The target is a glutaredoxin family protein from Bacillaceae.

Target sequence: MNIVVYSHSNCIYCNHQKQWMEENNIEFQEKDIKNDQESYMEFLKIKAPGTPFTIIKTKKTEHQIIGFNKEQLTKLLLQPNRMEQ

Starting antibody Fv, heavy chain (H:) and light chain (L:), with residues counted sequentially along each chain: VH: DVQLQESGPSLVKPSQTLSLTCSVTGDTKDIIYWSWIRKFPGNRLEYMGFVENDGGTLYNPSLKSRISITRDTSKNQYYLDLNSVTTEDTATYYCANGDLQYWGQGTLVTVSA VL: DIVLTQSPATLSVTPGNSVSLSCRASQSVDIVLHWYQQKSHESPRLLIKYIIGLESGIPSRFSGSGSGTDFTLSINSVETEDFGMYFCQQDVNGQVTFGGGTKLEIK

Predicted structure:
Amino acid sequence: MNIVVYSHSNCIYCNHQKQWMEENNIEFQEKDIKNDQESYMEFLKIKAPGTPFTIIKTKKTEHQIIGFNKEQLTKLLLQPNRMEQ
Amino acid sequence: DVQLQESGPSLVKPSQTLSLTCSVTGDTKDIIYWSWIRKFPGNRLEYMGFVENDGGTLYNPSLKSRISITRDTSKNQYYLDLNSVTTEDTATYYCANGDLQYWGQGTLVTVSA
Amino acid sequence: DIVLTQSPATLSVTPGNSVSLSCRASQSVDIVLHWYQQKSHESPRLLIKYIIGLESGIPSRFSGSGSGTDFTLSINSVETEDFGMYFCQQDVNGQVTFGGGTKLEIK
């Protein structure tokens, strides 16, 4: 499972989501759209609506999470889920 | 697509509470928070704040003592309460999703005695 | 608070000509600057997000540029449907503010 979070330091919910993920021992790759030009251009190319924007890839599926959607992130990352089945 | 519709009174007296409803239809699965914005006479826009689907809020500091934004998830309705209004609160009020991509048509509220 | 100052307040243009609308921030907004159009009797419409990101369904004659404190919305070959108000908006640390707007009108 590969988790990428597009974020920037001027984004309150980006900081909240990263803190929540760290507290729950969830590993992720941060793509900083403010300080990394490649990440910025990727963010625009994929037409993400805003930050944070989280992409969760498994062998079978991809989930795109707009904003700090704690309910959806919990279902995908912290509960026994149907994706493992 | 998502559709938003503001409703509520068009006239409110000074010192009363302005209460508006945003009714939302369409595919909202990727929308997690909902905003209120107002446009004053003279075309000045002011962001008022938002409410999250789980009830969390963030308010414009200039309004923080007077504003409440709430939701009813079962009805897909989002509410604005602005207390102790004055004539300076006369504006067109819009609801929008948190990324300000989808906007309601707006409702003019006049505050006058 | 971050003040966004738009200029000119009114811009008169003959259709077919190109225009540029200015937005200046009182302090850096980095990449968190967006542009909206509002036509008479309509709600605002998102045009461009994060300085240069064209929203889906927006014609390619619209483009954004700038950085830090100075930003520009450009319209190449203005069409009659483009007349109306244009607003810039920033969202640094959740403190959303809008510019005062530029009215684009027929010359």

All structures and effects described here are computed, with each predicted complex scored at its binding interface, and none has been measured.

### L:Val32 to Asp with L:Val92 to Thr

The first mutant carries L:Val32 to Asp in CDR-L1 and L:Val92 to Thr in CDR-L3, and it is predicted to bind more weakly than the parent sequence, here the starting design. L:Val32 makes only slight contact with target His8, and Asp does no more. L:Val92 rests against target Asn10, a contact that Thr does not hold steadily. The neighboring L:Asn93 also loses its packing and its backbone-to-backbone hydrogen bond with Asn10. Swapping two nonpolar side chains for polar ones may loosen this edge, but the two mutations cannot be separated. The parent sequence stays as it was.

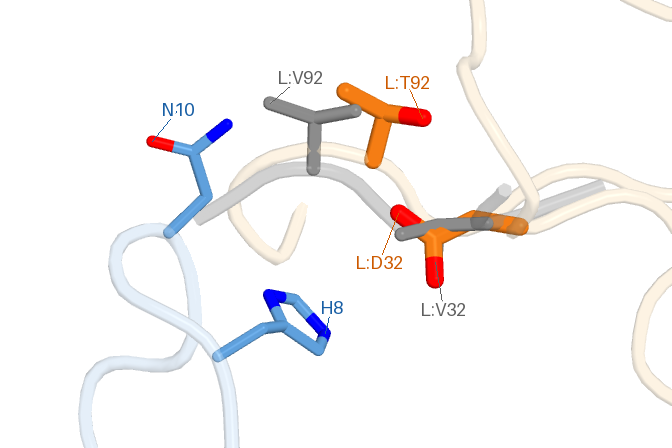
L:Val32 to Asp and L:Val92 to Thr near target His8 and Asn10, with the old side chains in gray, the new ones in orange and target residues in blue. Only one of the repeated predictions is pictured each time, with dashes for its possible hydrogen bonds; some don't hold up in repeat predictions, and the text doesn't count them.

### H:Ile32 to Gly

This mutant has a single mutation, H:Ile32 to Gly in CDR-H1, and predicted affinity falls sharply. In the parent sequence, H:Ile32 lies against target Gly67, Phe68 and Asn69. With Gly, the model no longer places the residue with confidence. Gly has no side chain to cover Phe68, so lost hydrophobic contact is the likely reason. The parent sequence is kept.

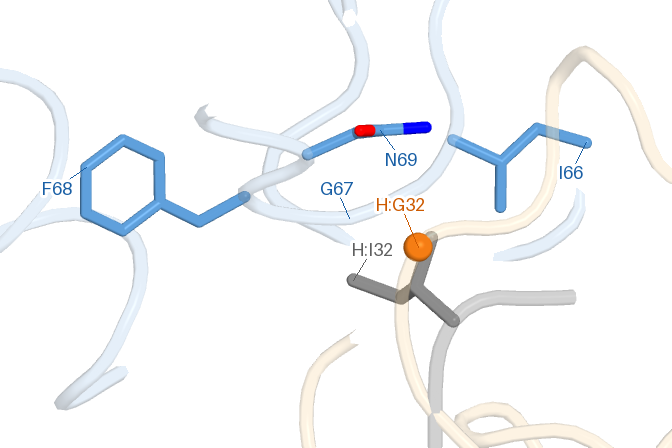
H:Ile32 to Gly beside target Ile66, Gly67, Phe68 and Asn69.

### L:Ile52 to Leu

Here L:Ile52 in CDR-L2 becomes Leu, and the mutant comes out ahead in the prediction. Both side chains sit against target Tyr40 and Leu44, so the direct contacts are the same in kind. The one listed gain lies elsewhere, where L:Asn93 now meets target Ile12. Leu is as nonpolar as Ile but differently branched, and may simply fit this greasy patch a little better. L:Leu52 is carried forward in the parent sequence.

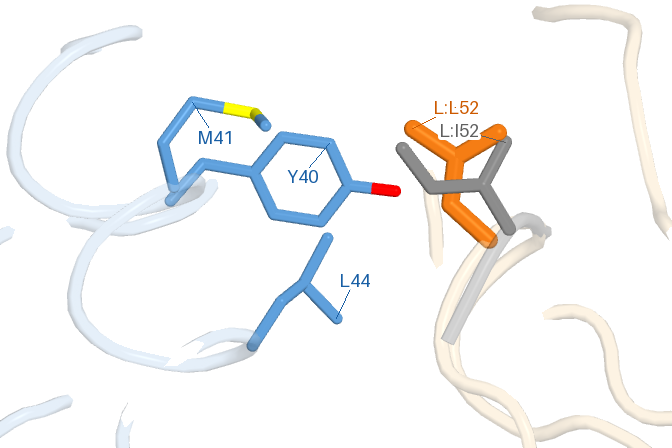
L:Ile52 to Leu against target Tyr40, Met41 and Leu44.

### H:Phe50 to Leu with L:Gly94 to Asn

This mutant combines H:Phe50 to Leu in CDR-H2 with L:Gly94 to Asn in CDR-L3, and is predicted to bind better than the parent sequence. H:Phe50 packs against target Tyr13, while the smaller Leu makes only light contact there. L:Gly94 has little to offer target Ile12. Its replacement, Asn, forms a side-chain hydrogen bond to the backbone of Ile12 and also rests against Ile12 and Tyr13. The new contacts at L:94 are the likelier source of the gain, though the pair was tested only together. Both mutations join the parent sequence.

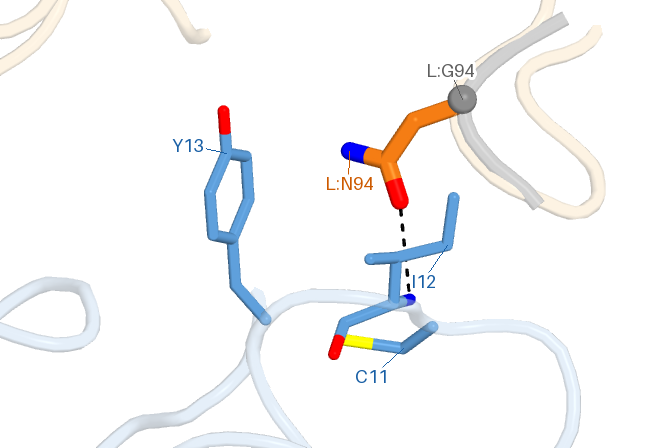
L:Gly94 to Asn near target Cys11, Ile12 and Tyr13.

### H:Ile32 to Gly with L:Ile31 to Phe

H:Ile32 to Gly returns, now paired with L:Ile31 to Phe in CDR-L1, and the pair is predicted to be strongly harmful. H:Gly32 gains a backbone-to-backbone hydrogen bond with target Ile66 but gives up its packing on Gly67, Phe68 and Asn69. L:Phe31 keeps the contacts of Ile with target Ile33, Lys34 and Tyr40, and adds His8. Since H:Ile32 to Gly alone also brought a large predicted loss, it probably accounts for much of this one. What Phe contributes remains unknown. The parent sequence does not change.

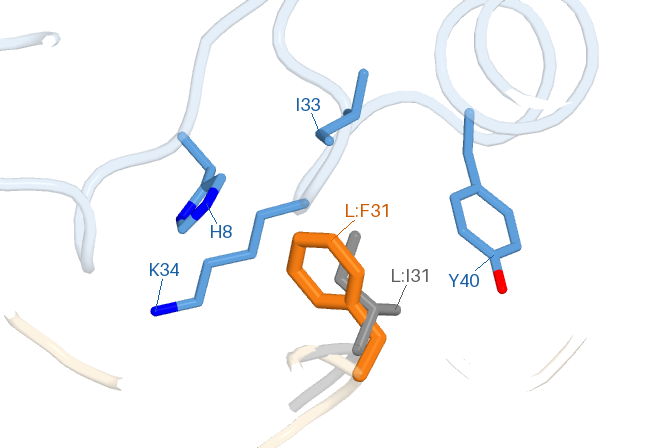
L:Ile31 to Phe among target His8, Ile33, Lys34 and Tyr40.

### L:Lys49 to Ser

L:Lys49, a framework residue beside CDR-L2, becomes Ser in this mutant, and predicted affinity is essentially unchanged. In the parent sequence, Lys lies against target Pro49. The shorter Ser loses that contact and only brushes Leu44. The contact with Pro49 therefore seems to add little in the prediction. With no gain, Lys stays.

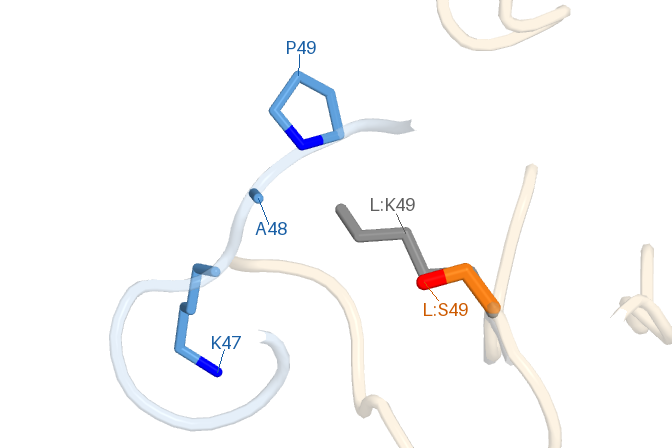
L:Lys49 to Ser near target Lys47, Ala48 and Pro49.

### L:Ile31 to Tyr with L:Leu54 to Met

L:Ile31 to Tyr in CDR-L1 and L:Leu54 to Met in CDR-L2 together leave the mutant far behind the parent sequence in the prediction. L:Tyr31 still sits against target Ile33, Lys34 and Tyr40, just as Ile does. At L:54, the hydrogen bond from the binder's backbone to target Lys47 disappears, leaving a slight touch. That lost bond may matter, but it hardly seems enough for so large a predicted drop, and the contacts do not explain the rest. Neither mutation is kept.

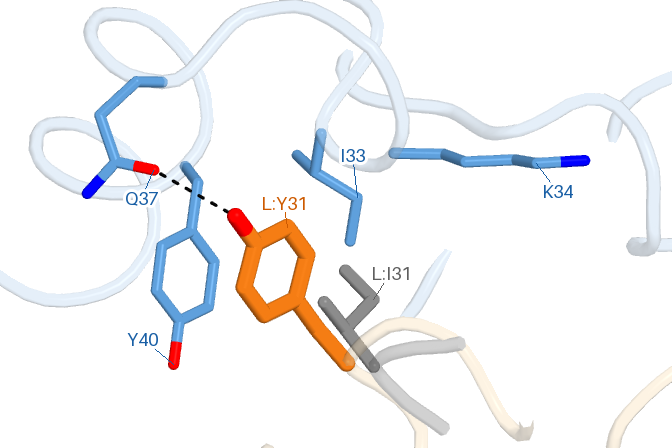
L:Ile31 to Tyr near target Ile33, Lys34, Gln37 and Tyr40.

### L:Asp30 to Gly with L:Ser56 to Asn

With L:Asp30 to Gly in CDR-L1 and L:Ser56 to Asn in CDR-L2, this mutant is predicted to bind about as well as the parent sequence. L:Asp30 forms a hydrogen bond to target Asn10 and a salt bridge with Lys34, and Gly keeps neither. L:56 makes only marginal contact with Lys47 before and after. The salt bridge may be worth little here, perhaps because both charged groups must give up water to form it. A small compensating effect from L:Asn56 cannot be excluded. The parent sequence is retained.

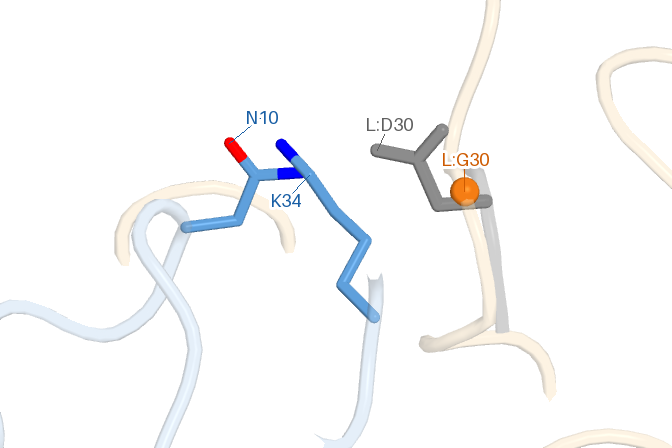
L:Asp30 to Gly near target Asn10 and Lys34.

### H:Asp30 to Trp with L:Tyr50 to Met

This mutant joins H:Asp30 to Trp in CDR-H1 and L:Tyr50 to Met in CDR-L2, and is predicted to bind worse. H:Trp30 still rests against target Ile66, as Asp does. L:Met50 keeps its contacts with target Ile33 and Phe43 and the bond from its own backbone to Tyr40, but loses Gly50 and the side-chain hydrogen bond to the backbone of Thr51. Met lacks the hydroxyl group of Tyr, which probably explains the missing bond. How the predicted loss divides between the two mutations is unclear, and neither is carried forward.

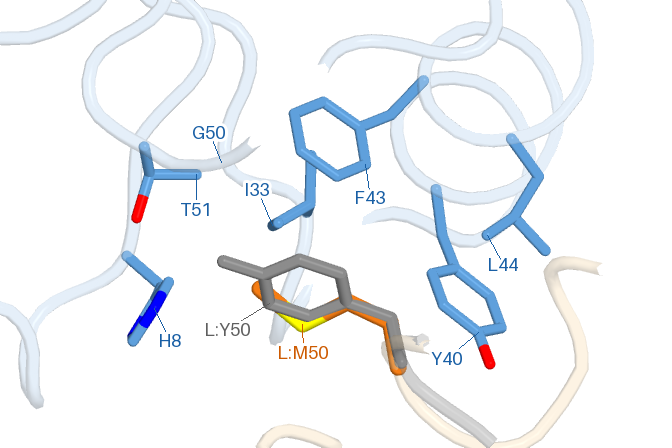
L:Tyr50 to Met among target His8, Ile33, Tyr40, Phe43, Leu44, Gly50 and Thr51.

### L:Leu52 to Met

L:Leu52 in CDR-L2 changes to Met, with no real difference in predicted affinity. Met holds the contacts with target Tyr40 and Leu44 and reaches Met41 as well, while H:Leu50 settles against Tyr13. These extra contacts bring no predicted benefit. Both side chains are nonpolar and similar in size, which likely makes the exchange harmless. Leu remains in the parent sequence.

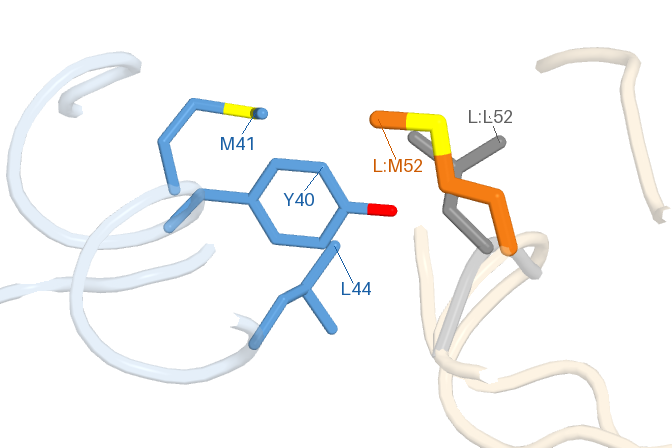
L:Leu52 to Met against target Tyr40, Met41 and Leu44.

### L:Tyr50 to Lys with L:Leu52 to Gln

Two CDR-L2 mutations, L:Tyr50 to Lys and L:Leu52 to Gln, come together in this mutant, and its predicted affinity falls a long way. L:Tyr50 touches target Ile33, Phe43 and Gly50 and bonds with Tyr40 and Thr51, while L:Leu52 covers Tyr40 and Leu44. Neither replacement is positioned confidently by the model. A charged and a polar side chain probably suit this largely hydrophobic surface poorly, though the pair does not show which does more harm. The parent sequence stands.

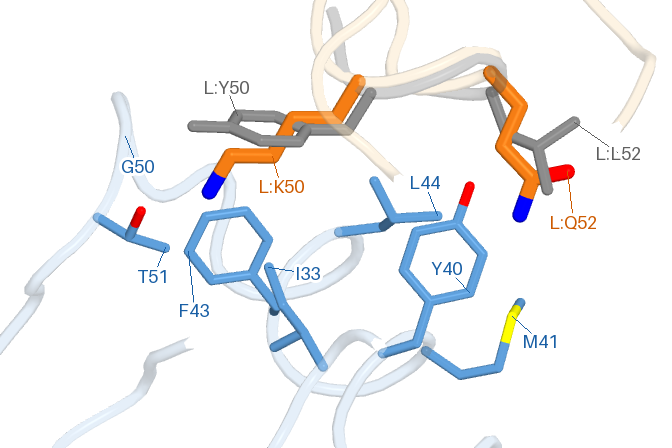
L:Tyr50 to Lys and L:Leu52 to Gln, laid onto the earlier design's pose, near target Ile33, Tyr40, Met41, Phe43, Leu44, Gly50 and Thr51.

### H:Asp30 to Gly with H:Leu58 to Gly

H:Asp30 to Gly in CDR-H1 and H:Leu58 to Gly in CDR-H2 give a mutant that comes out behind in the prediction. H:Asp30 rests against target Ile66, and Gly leaves only faint contact with Ile66 and Asn69. H:Leu58 touches Tyr13 lightly, and Gly loses even that. On the light chain, the L:Asn94 hydrogen bond to the backbone of Ile12 is also gone. Removing two side chains likely costs some contact surface, but their shares cannot be told apart. Neither Gly is kept.

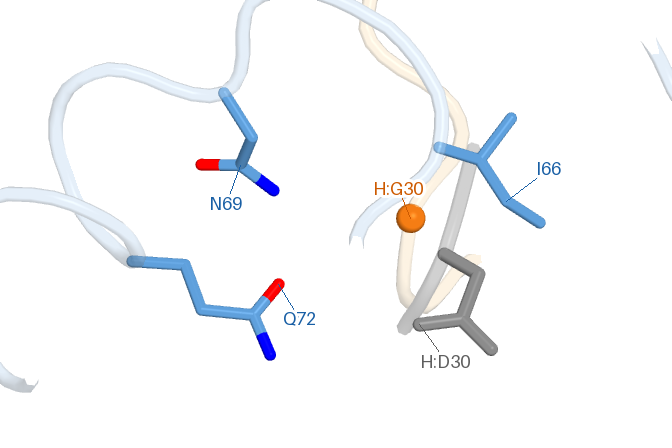
H:Asp30 to Gly near target Ile66, Asn69 and Gln72.

### H:Asp99 to Asn with L:Val32 to Leu

H:Asp99 to Asn in CDR-H3 is combined with L:Val32 to Leu in CDR-L1, and this mutant is predicted to bind more tightly than the parent sequence. H:99 has only slight contacts with target Pro49 and Gly50 in either form, and Asn drops a faint one with Ile66. L:Leu32 now packs against His8, which Val hardly reaches, and H:Leu50 settles on Tyr13. The L:Asp30 salt bridge with Lys34 is lost, as is the packing of L:Asn93 on Asn10. The larger nonpolar side chain at L:32 may help, but removing a negative charge at H:99 could also contribute. Both mutations enter the parent sequence.

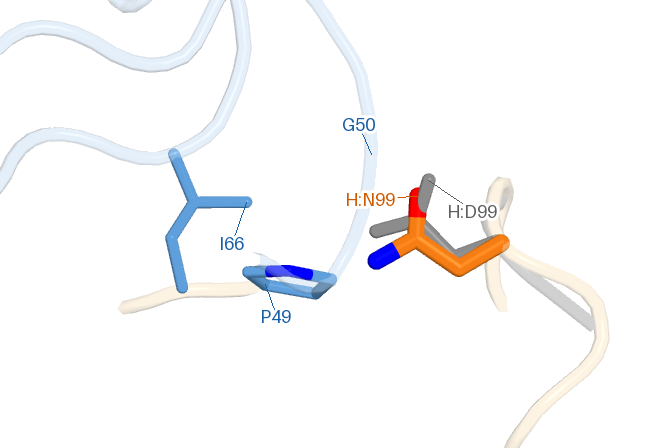
H:Asp99 to Asn near target Pro49, Gly50 and Ile66.

### H:Leu58 to Tyr with L:Leu32 to Asn

This mutant pairs H:Leu58 to Tyr in CDR-H2 with L:Leu32 to Asn in CDR-L1, and predicted affinity falls. H:Tyr58 has no lasting contact with the target, and L:Asn32 only skims His8 and Asn10 where Leu packs on His8. H:Leu50 moves off Tyr13, and L:Asn94 loses its bond to the backbone of Ile12. The salt bridge between L:Asp30 and Lys34 returns, yet does not rescue the prediction. Polar Asn probably replaces the nonpolar contact of Leu poorly, although H:Tyr58 may share the blame. The parent sequence is unchanged.

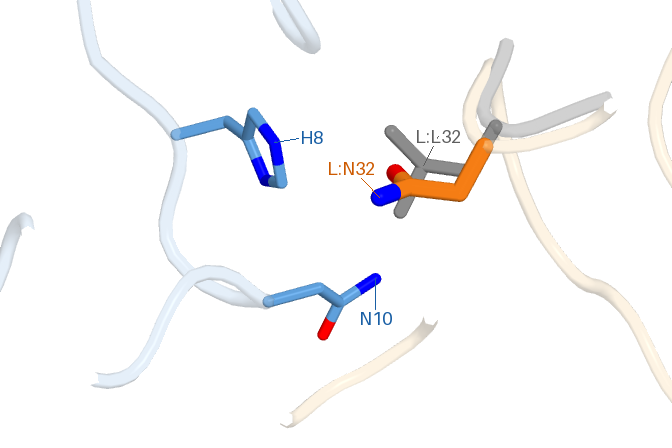
L:Leu32 to Asn near target His8 and Asn10.

### L:Leu32 to Met with L:Asn93 to Asp

L:Leu32 to Met in CDR-L1 and L:Asn93 to Asp in CDR-L3 make a mutant that is predicted to bind more weakly. On contacts alone this is surprising. L:Met32 still packs on target His8 and adds Asn10, while L:Asp93 keeps its backbone-to-backbone hydrogen bond with Asn10 and gains another to the same residue. The listed contacts do not explain the predicted loss, and the pair leaves its source open. Leu and Asn both stay.

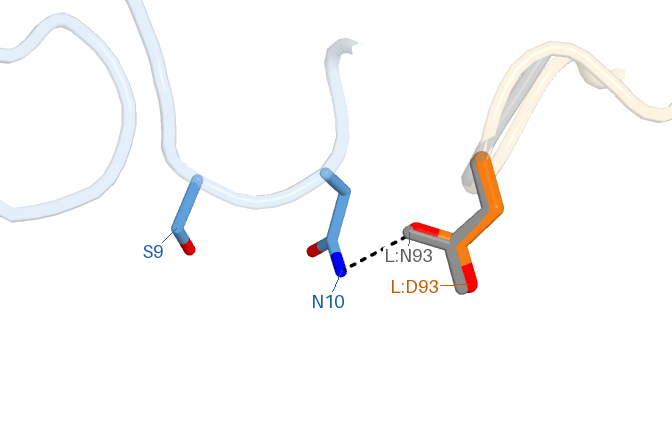
L:Asn93 to Asp near target Ser9 and Asn10.

### The resulting design

The best design overall carries H:Phe50 to Leu, H:Asp99 to Asn, L:Val32 to Leu, L:Ile52 to Leu and L:Gly94 to Asn. Its predicted affinity is far better than that of the starting antibody, and its modelled interface is confident.

Final sequence: VH: DVQLQESGPSLVKPSQTLSLTCSVTGDTKDIIYWSWIRKFPGNRLEYMGLVENDGGTLYNPSLKSRISITRDTSKNQYYLDLNSVTTEDTATYYCANGNLQYWGQGTLVTVSA VL: DIVLTQSPATLSVTPGNSVSLSCRASQSVDILLHWYQQKSHESPRLLIKYILGLESGIPSRFSGSGSGTDFTLSINSVETEDFGMYFCQQDVNNQVTFGGGTKLEIK

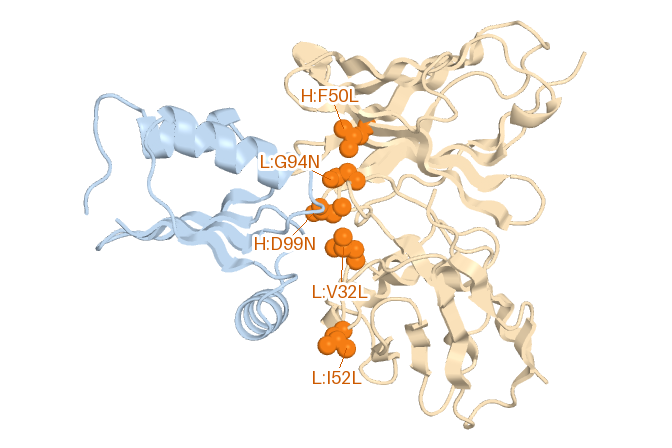
The whole final complex, with the target in pale blue, the binder in pale orange and the side chains that differ from the start as orange spheres.

### What this target wants from a binder

The predictions most clearly favor a nonpolar side chain at H:32, where Ile covers target Gly67, Phe68 and Asn69. Gly there is the mutation to avoid, with a large predicted loss both alone and in a pair.

L:52 also calls for a nonpolar side chain, against Tyr40 and Leu44. Leu is predicted to be better than Ile, and Met equal to Leu. Gln appears only beside a change at L:50, so its own cost is uncertain. At L:50, Tyr combines broad contact with hydrogen bonding. Met and Lys both accompany predicted losses, but each came with a partner.

Near His8, the predictions lean toward Leu at L:32. Asp, Asn and Met all appear in weaker mutants, again always in pairs. At L:94, Asn is favored for its bond to the backbone of Ile12, with the same caution. Ile at L:31 is best left alone until Phe and Tyr have been tried without partners.

Not every contact earns its place. Losing the salt bridge from L:Asp30 to Lys34 goes with no predicted penalty in one mutant and a gain in another, and L:Lys49 can become Ser without predicted harm. H:Glu52 bonds with Tyr13 throughout the design's modelled interface, but it was never varied, so its importance is untested.